# Editing an antibody against ribosomal protein eL14

The target is the archaeal large ribosomal subunit protein eL14: MVMEVGRVCIKIAGHEAGRRCVIVEQLDNNFVVVSGVGVKRRRCNIAHLEPTDKKIDIQRGASDEEVRRALEAAGLS

The starting design is an antibody Fv: VH: EVQLVQSGAEVKKPGASVKVSCEASGYTFTDYFMNWVRQATGQGPEWMGWMFPKRGTTGYAQKFQGRVTLTGDTSISTAYMELSSLRSEDTAVYYCARGGDPLSIGNSRGFGLWGRGTLVTVSS VL: DIVMTQSPSILSASVGDRVTITCRASQTIDSFLAWYQQKPAEAPKLLIYKASTLQSGVPSRFSGSGSGTEFTLTISSLQPDDFGIYYCQQDYTSPYNFGQGTKVEIK

This is the structural model for those sequences.
């Protein structure tokens, strides 16, 4: 799975573990920015994410509201 | 056909360790977080931690940090809970429980699939 | 840690009664709340998740409502099969605590 903008992931570390999120920005080889329903928008180490085979159609830097709407439309919220 | 089958009851002395197994069947073991919950007689359930089989990652309730170890063996679709330095207050039924949909633990979908439980009795 | 408090602790009711159980969280959990039923010598059975979504195979007389810190489970017409202990659980943030339980006794 490619760790790219629009990739749906599951948090696998910390207090938000088990929640779905989406990559909204790639920062470097090790870090991305994520956002999701119940997942605060923040920098995240890719080692703390499990990618899924699902990708939603969003632009780089999509707002939290855009991410929420896209996840809801895909039945992933 | 989807089920979690747990190992049998255990009797232990204080200071010992116990390892309970939970064998999954009828679904893709590596796609779901496995949770462990215990329940002493007359008490509410108490969440202990989760283990994600695909990556071997874990999260523990602070109360059990340092005494509990959650592991899995993906080759036999089996999760394990090991609790060390047992005391009488650890006497409880121990359950494994899986969340309600793939790639989601019980943080939004509850625990829809449970083992039947394993009684662990700690007595001197 | 989020503390989940249920009320009442014990509820006695007759077959056919409408029964309501309340669960309060010590801080917001949005809608990340599940309800379980537990009968003697059995594992908990999931009834409702995400506060109001009925689990597949659960009778429609069960319903849930609430968000934030206050939640209710309602049984619209109590049946003999509904006796047991009911638990709420928050699954908003680790540790995923349960309430202390509500015992429902059938008269």
């Amino acid at each position: 799975m490619v760790m790219e903008v629009g990739r749906v992931c599951i948090k696998i570390a910390g207090h938000e573990a088990g929640r779905r999120c989406v990559i909204v920005e790639q920062l470097d080889n090790n870090f991305v920015v994520v956002s999701g329903v119940g997942v605060k928008r923040r920098r995240c180490n890719i080692a703390h994410l499990e990618p899924t085979d699902k990708k939603i159609d969003i632009q780089r830097g999509a707002s939290d509201e855009e991410v929420r709407r896209a996840l809801e439309a895909a039945g992933l919220s | 056909e989807v089920q979690l089958v747990q190992s049998g009851a255990e009797v232990k002395k204080p200071g010992a360790s116990v390892k309970v197994s939970c064998e999954a069947s009828g679904y893709t073991f590596t796609d779901y977080f496995m949770n462990w919950v215990r329940q002493a007689t007359g008490q509410g359930p108490e969440w202990m931690g989760w283990m994600f089989p695909k990556r071997g990652t874990t999260g523990y309730a602070q109360k059990f940090q340092g005494r509990v170890t959650l592991t899995g063996d993906t080759s036999i679709s089996t999760a394990y809970m090991e609790l060390s330095s047992l005391r009488s207050e650890d006497t409880a039924v121990y359950y494994c429980a899986r969340g309600g949909d793939p790639l989601s633990i019980g943080n939004s979908r509850g625990f829809g699939l449970w083992g039947r439980g394993t009684l662990v009795t700690v007595s001197s | 840690d989020i503390v989940m408090t249920q009320s009442p602790s014990i509820l006695s009711a007759s077959v056919g009664d409408r029964v309501t159980i309340t669960c309060r969280a010590s801080q917001t959990i949005d809608s990340f709340l599940a309800w379980y039923q537990q009968k003697p010598a059995e594992a908990p059975k999931l009834l409702i998740y995400k506060a109001s979504t009925l689990q597949s195979g659960v009778p429609s007389r069960f319903s849930g409502s609430g968000s934030g810190t206050e939640f209710t489970l309602t049984i619209s017409s109590l049946q003999p099969d509904d006796f047991g202990i009911y638990y709420c659980q928050q699954d908003y943030t680790s540790p995923y605590n349960f309430g202390q339980g509500t015992k429902v006794e059938i008269k």

The site on the target spans Ile10 to Arg20, with nearby residues including Glu50 and Ser77. Antibody numbering runs sequentially along each chain. All structures and outcomes here are computed, so experiments could tell a different story. Each variant is compared with the baseline, the best design so far.

## Heavy-chain Phe33→Tyr and Thr57→Asp

Phe33 rests against target Ile10, Ile12 and Gly18, while Thr57 grazes Ile12. What do an added hydroxyl and a negative charge do here?

Result: The variant scores far below the baseline and has no reliable pose. Either polar group may suit this greasy patch poorly.

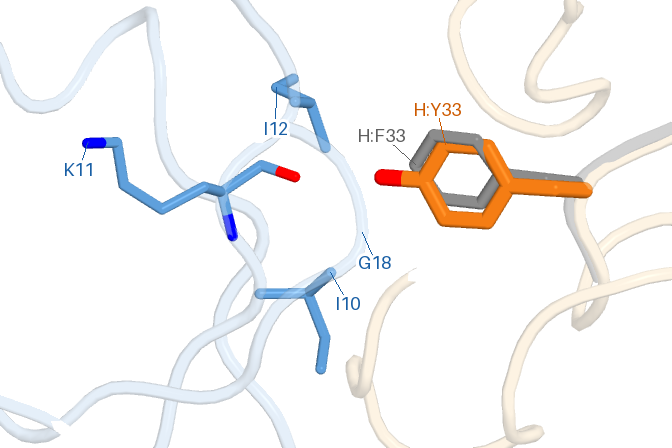
Heavy-chain Phe33→Tyr overlaid on the baseline pose near target Ile10, Ile12 and Gly18, with the old side chain gray, the new orange and target residues blue. Only one of the repeated predictions is pictured each time, with dashes for its possible hydrogen bonds; the discussion ignores those that don't recur across predictions.

## Heavy-chain Arg55→Ser and Ile105→Val

Arg55 lies against target Ile12, forms a salt bridge with Glu50 and hydrogen-bonds to the Ala47 and Leu49 backbone. Ile105 contacts target Gly18. How do shorter side chains fare?

Result: The pair is predicted to be severely damaging, leaving placement uncertain. Serine lacks arginine's reach and charge, a plausible cause, though the edits are not separated.

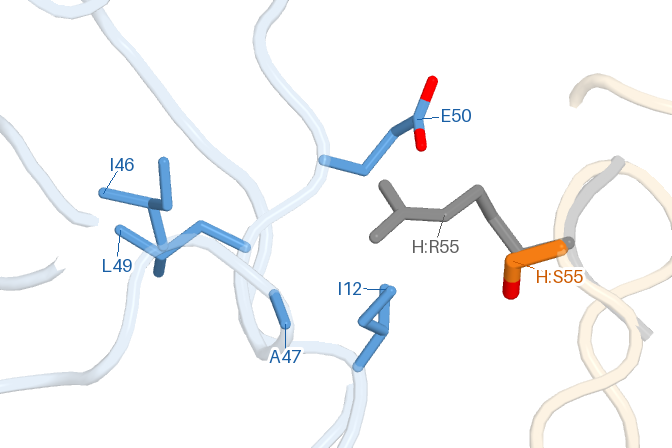
Heavy-chain Arg55→Ser with target Ile12, Ala47, Leu49 and Glu50.

## Heavy-chain Phe52→Lys

Phe52 sits against target Ile12 and Glu50. Can lysine take its place?

Result: This edit is expected to reduce affinity sharply, and no dependable pose emerges. Lysine could pair with Glu50, but the ring's packing probably matters more.

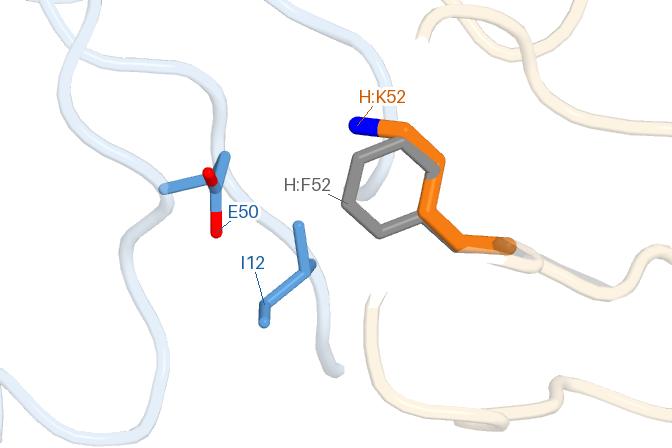
Heavy-chain Phe52→Lys overlaid on the baseline pose beside target Ile12 and Glu50.

## Light-chain Pro95→Val

Pro95, in CDR-L3, has no lasting contact with the target. What happens with valine?

Result: The variant outperforms the baseline in silico and replaces it. Val95 only brushes target His15. Light-chain Ser94 now packs against His15 and bonds to its backbone through the side chain instead of the main chain. The light-chain Asp91 backbone gains a hydrogen bond to target Arg19, while light-chain Tyr96 loses its bond to target Ala17. Removing proline's constraint may let the loop settle differently.

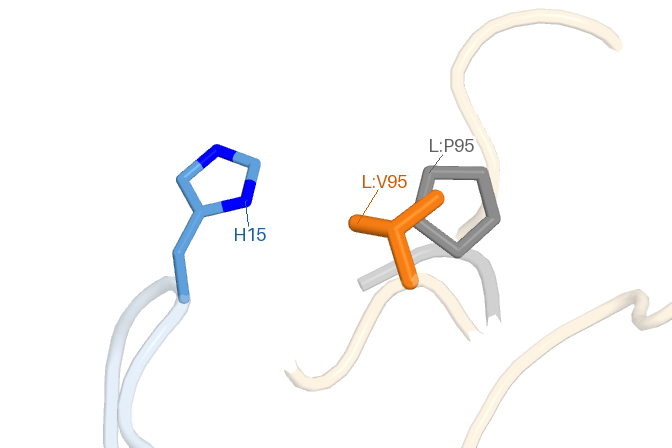
Light-chain Pro95→Val beside target His15.

## Heavy-chain Ile105→Val

In this baseline, Ile105 skims target Arg20 and Gly75. Does one methyl group matter?

Result: The edit is predicted to be tolerated, with no clear change, so the baseline stays. Val105 still skims Arg20, although heavy-chain Leu103 loses packing on target Ile10 and light-chain Ser94 on His15. This points to Arg55→Ser as the likelier cause of the earlier pair's decline.

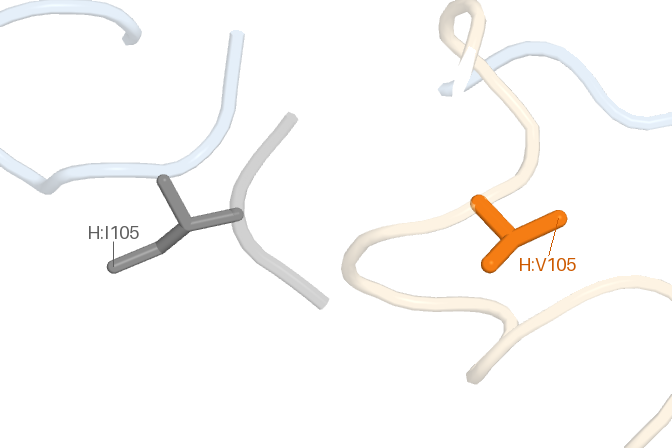
Heavy-chain Ile105→Val, with the old binder overlaid on the new pose and no target residue close enough to draw.

## Heavy-chain Phe33→Pro

Phe33 now covers target Ile10, Ile12, Ala17 and Gly18. How does proline compare?

Result: In silico, the variant underperforms badly and cannot be placed reliably. Proline probably covers too little of the patch and may distort CDR-H1.

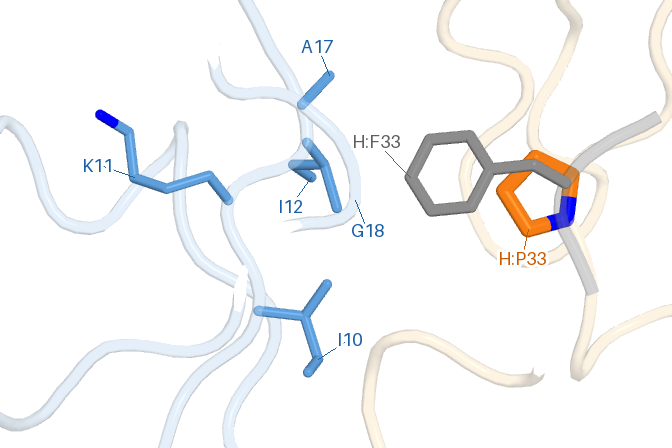
Heavy-chain Phe33→Pro overlaid on the baseline pose near target Ile10, Ile12, Ala17 and Gly18.

## Heavy-chain Phe52→Gln and Thr57→His

Phe52 contacts target Ile12 and Glu50. Thr57 packs against Ile12 and hydrogen-bonds to its backbone. What follows from changing both?

Result: The variant scores far below the baseline, without a trustworthy pose. Losing the Phe52 ring may be enough, as the lysine variant suggests, so histidine's effect remains unknown.

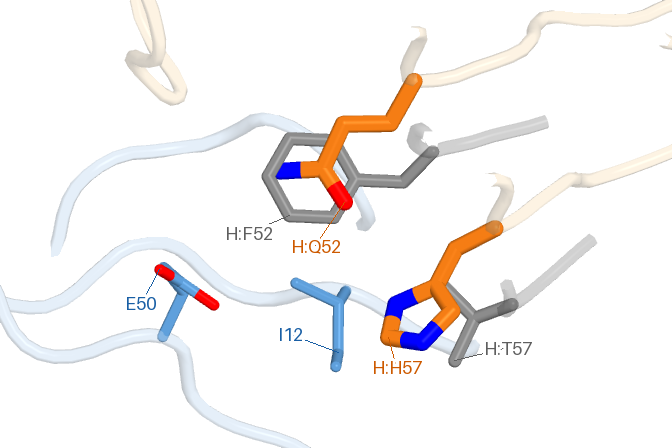
Heavy-chain Phe52→Gln and Thr57→His with target Ile12 and Glu50.

## Heavy-chain Thr57→Lys and light-chain Tyr92→Lys

Thr57 packs and hydrogen-bonds at target Ile12, while the Tyr92 backbone bonds to target Arg19. What do two lysines do?

Result: Together they are expected to enhance affinity, and both carry forward. Lys57 keeps the Ile12 packing without the hydrogen bond, and Lys92 lightly touches target His15 and Arg19. Light-chain Asp91 gains a salt bridge with Arg19, perhaps offsetting losses: heavy-chain Arg55 gives up its bonds to the target backbone, and heavy-chain Leu103 leaves Ile10. Neither edit can be credited alone.

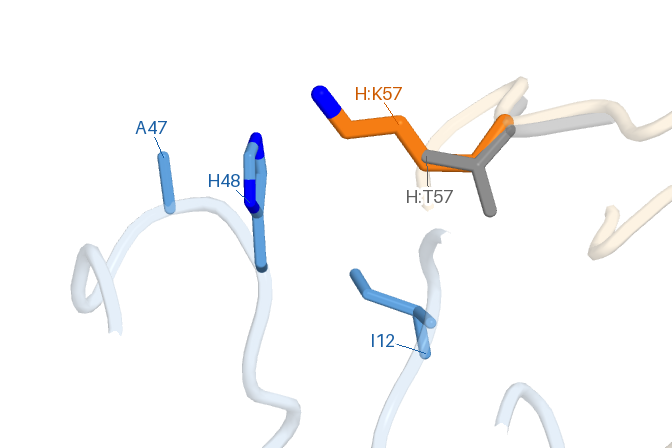
Heavy-chain Thr57→Lys with target Ile12, Ala47 and His48.

## Heavy-chain Phe52→Arg

Phe52 still lies against target Ile12 and Glu50. Can arginine's flat, charged tip stand in for the ring?

Result: The edit is predicted to be highly damaging, and the pose is unresolved. As with lysine, a possible salt bridge seems a poor substitute for aromatic packing.

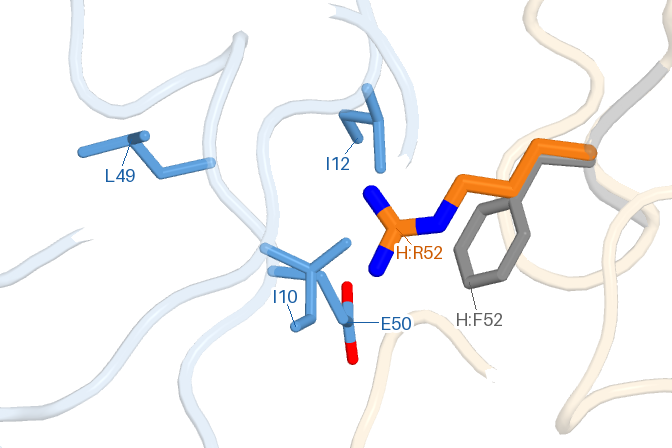
Heavy-chain Phe52→Arg overlaid on the baseline pose near target Ile12 and Glu50.

## Heavy-chain Asn107→Gln and light-chain Thr93→Asn

Asn107 packs against target Ser77, and Thr93 grazes target His15. How do these polar swaps fare?

Result: The variant underperforms in silico. Gln107 only brushes target Arg20 and Gly75, and Asn93 brushes His15 and Arg19. Lost Ser77 packing may contribute, but either edit could be responsible.

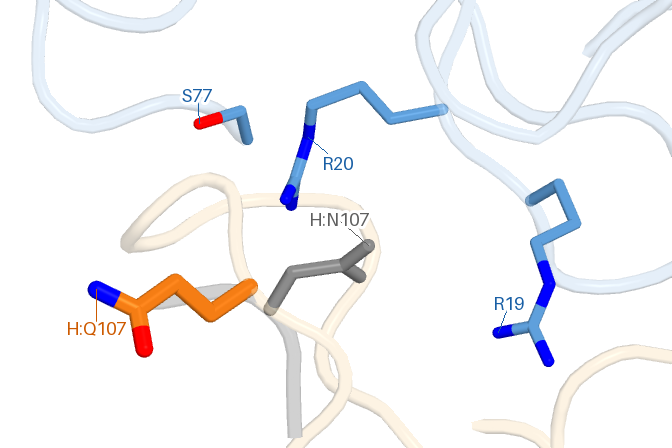
Heavy-chain Asn107→Gln with target Arg19, Arg20 and Ser77.

## Heavy-chain Arg55→Gln

Arg55 retains its packing on target Ile12 and its salt bridge with Glu50. What does a neutral amide do here?

Result: A large drop in affinity is predicted, with no convincing pose. Like serine, glutamine is shorter and uncharged, suggesting that this position needs arginine's reach and charge.

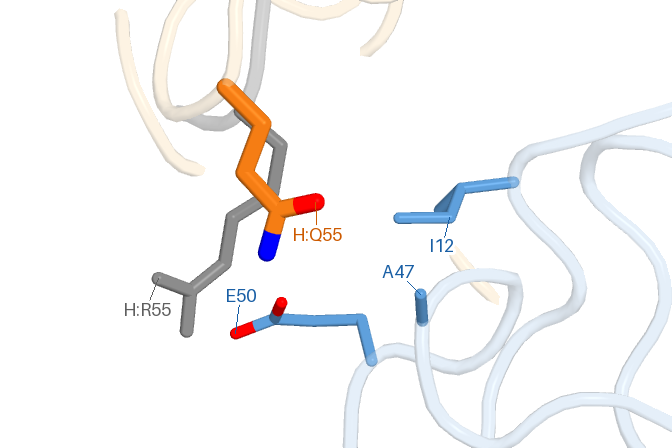
Heavy-chain Arg55→Gln overlaid on the baseline pose near target Ile12, Ala47 and Glu50.

## Heavy-chain Ile105→Val and Arg109→Gln

Ile105 grazes target Gly75. Arg109 hydrogen-bonds to the target's Gly18 backbone and lies against Arg19, another positive residue. How does the pair of edits compare?

Result: It is predicted to be advantageous and becomes the baseline. Neither new residue keeps a steady target contact. Heavy-chain Arg55 regains its bonds to the Ala47 and Leu49 backbone, and heavy-chain Asn107 packs against Arg19. Light-chain Lys50 loses its bond to target Ser77, and light-chain Asp91 its salt bridge. Relief of charge repulsion is plausible, since Val105 alone changed little earlier, but Gln109 is never tested alone.

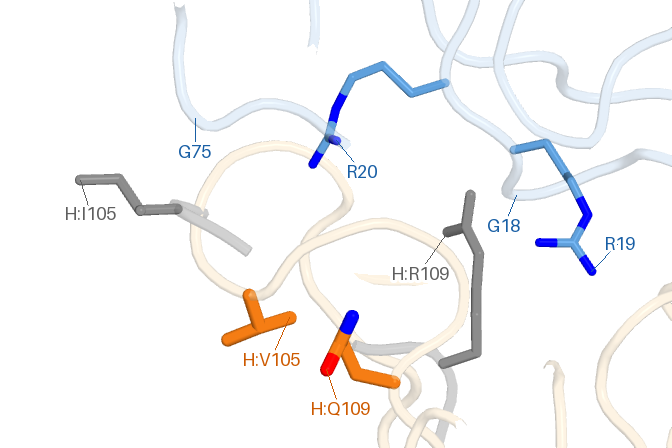
Heavy-chain Arg109→Gln and Ile105→Val with target Gly18, Arg19, Arg20 and Gly75.

## Heavy-chain Gly99→Lys and Gly112→Ala

Neither CDR-H3 glycine has a steady target contact. What does adding side chains do?

Result: The variant scores below the baseline. The new residues make no steady contact either, so contacts do not explain the decline.

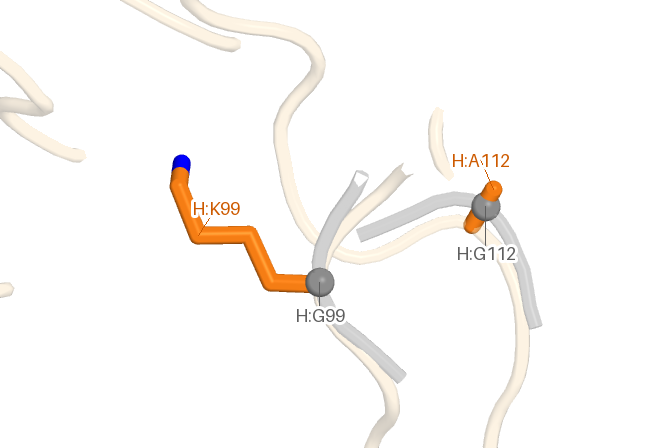
Heavy-chain Gly99→Lys and Gly112→Ala, with no target residue close enough to draw.

## Heavy-chain Gly99→Lys and Leu103→Ile

Gly99 makes no lasting contact, while Leu103 rests on target Thr52 and Lys54. What does this combination do?

Result: It is expected to reduce affinity greatly. Lys99 stays clear of the target, Ile103 packs against target Ile10 instead, and light-chain Thr93 gains packing on His15. Heavy-chain Pro102 and Asn107 lose hydrogen bonds to target Arg20, and Asn107 leaves Arg19, suggesting that CDR-H3 sits less well.

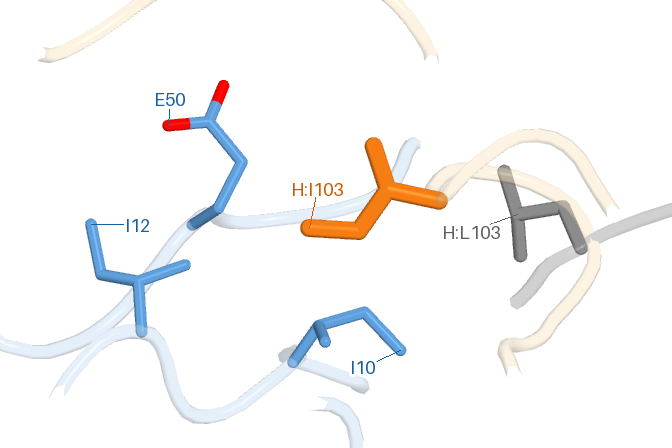
Heavy-chain Leu103→Ile near target Ile10, Ile12 and Glu50, with the old binder overlaid on the new pose.

## Heavy-chain Gly99→Lys

Gly99 has no side chain to offer the target. What does lysine do by itself?

Result: The variant scores far below the baseline. The pose shifts, and Lys99 lies near the like charge of target Lys54. Heavy-chain Arg55 loses its bond to Ala47, Pro102 its bond to Arg20, and Asn107 its packing on Arg19. That repulsion is not seen in the other Lys99 variants, so a shared cause may be the loop's need for glycine's small size or flexibility.

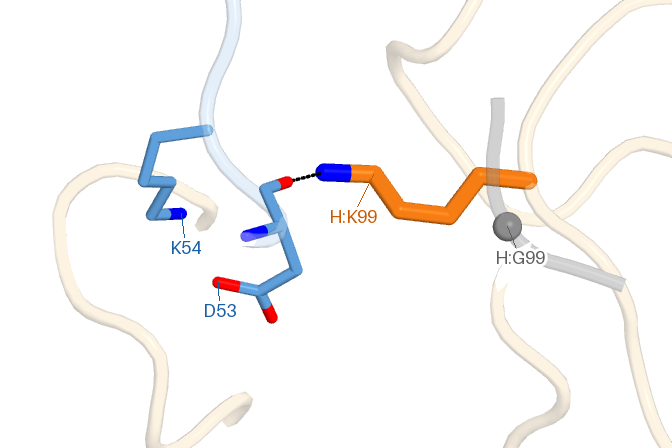
Heavy-chain Gly99→Lys near target Asp53 and Lys54, with the old binder overlaid on the new pose.

## Heavy-chain Phe52→Val and Leu103→Phe

Phe52 contacts target Ile12 and Glu50, and Leu103 contacts target Thr52 and Lys54. What if one shrinks and the other grows?

Result: The variant underperforms heavily in silico, with no reliable placement. Valine may be too small to replace the ring, or Phe103 too bulky, and this variant cannot tell which.

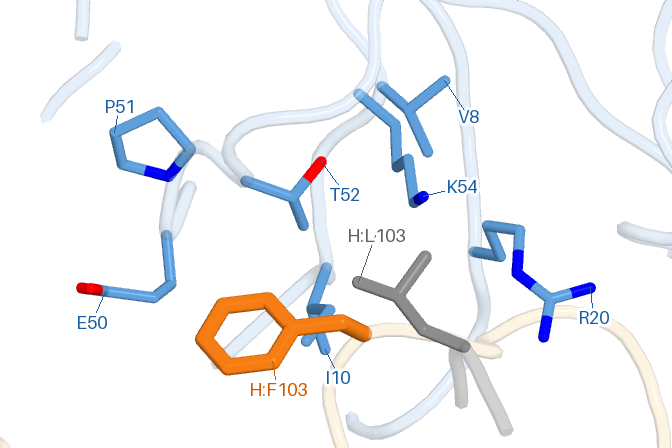
Heavy-chain Leu103→Phe overlaid on the baseline pose near target Ile10, Arg20, Thr52 and Lys54.

## The best design

The best design carries heavy-chain Thr57→Lys, Ile105→Val and Arg109→Gln, plus light-chain Tyr92→Lys and Pro95→Val. It scores far above the start, with a moderately confident predicted interface.

Its sequence is: VH: EVQLVQSGAEVKKPGASVKVSCEASGYTFTDYFMNWVRQATGQGPEWMGWMFPKRGKTGYAQKFQGRVTLTGDTSISTAYMELSSLRSEDTAVYYCARGGDPLSVGNSQGFGLWGRGTLVTVSS VL: DIVMTQSPSILSASVGDRVTITCRASQTIDSFLAWYQQKPAEAPKLLIYKASTLQSGVPSRFSGSGSGTEFTLTISSLQPDDFGIYYCQQDKTSVYNFGQGTKVEIK

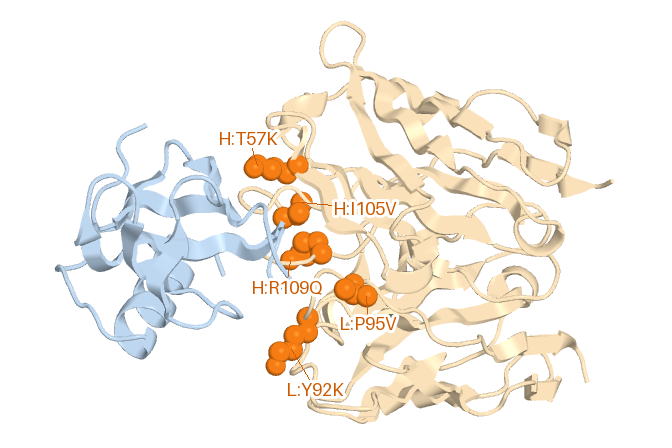
The whole final complex, with the target pale blue, the binder pale orange and side chains that differ from the start as orange spheres.

## What this target wants

The predictions favor phenylalanine at heavy-chain positions 33 and 52, covering the target's nonpolar patch around Ile10 and Ile12, with heavy-chain Trp50 against Ala17. They also favor heavy-chain Arg55, which reaches both Glu50 and the Ala47 and Leu49 backbone. Heavy-chain Lys54 adds another salt bridge to Glu50, and heavy-chain Lys57 packs against Ile12.

Around target His15, Arg19 and Arg20, the modelled interface relies largely on hydrogen bonds involving backbone, from heavy-chain Pro102 and Asn107 and light-chain Asp91, Lys92 and Ser94. Valine is favored over proline at light-chain 95. More tentatively, the predictions prefer leucine at heavy-chain 103 and a neutral residue at heavy-chain 109, where arginine meets target Arg19.

They argue against losing either phenylalanine, shortening and neutralizing Arg55, or replacing heavy-chain Gly99 with lysine.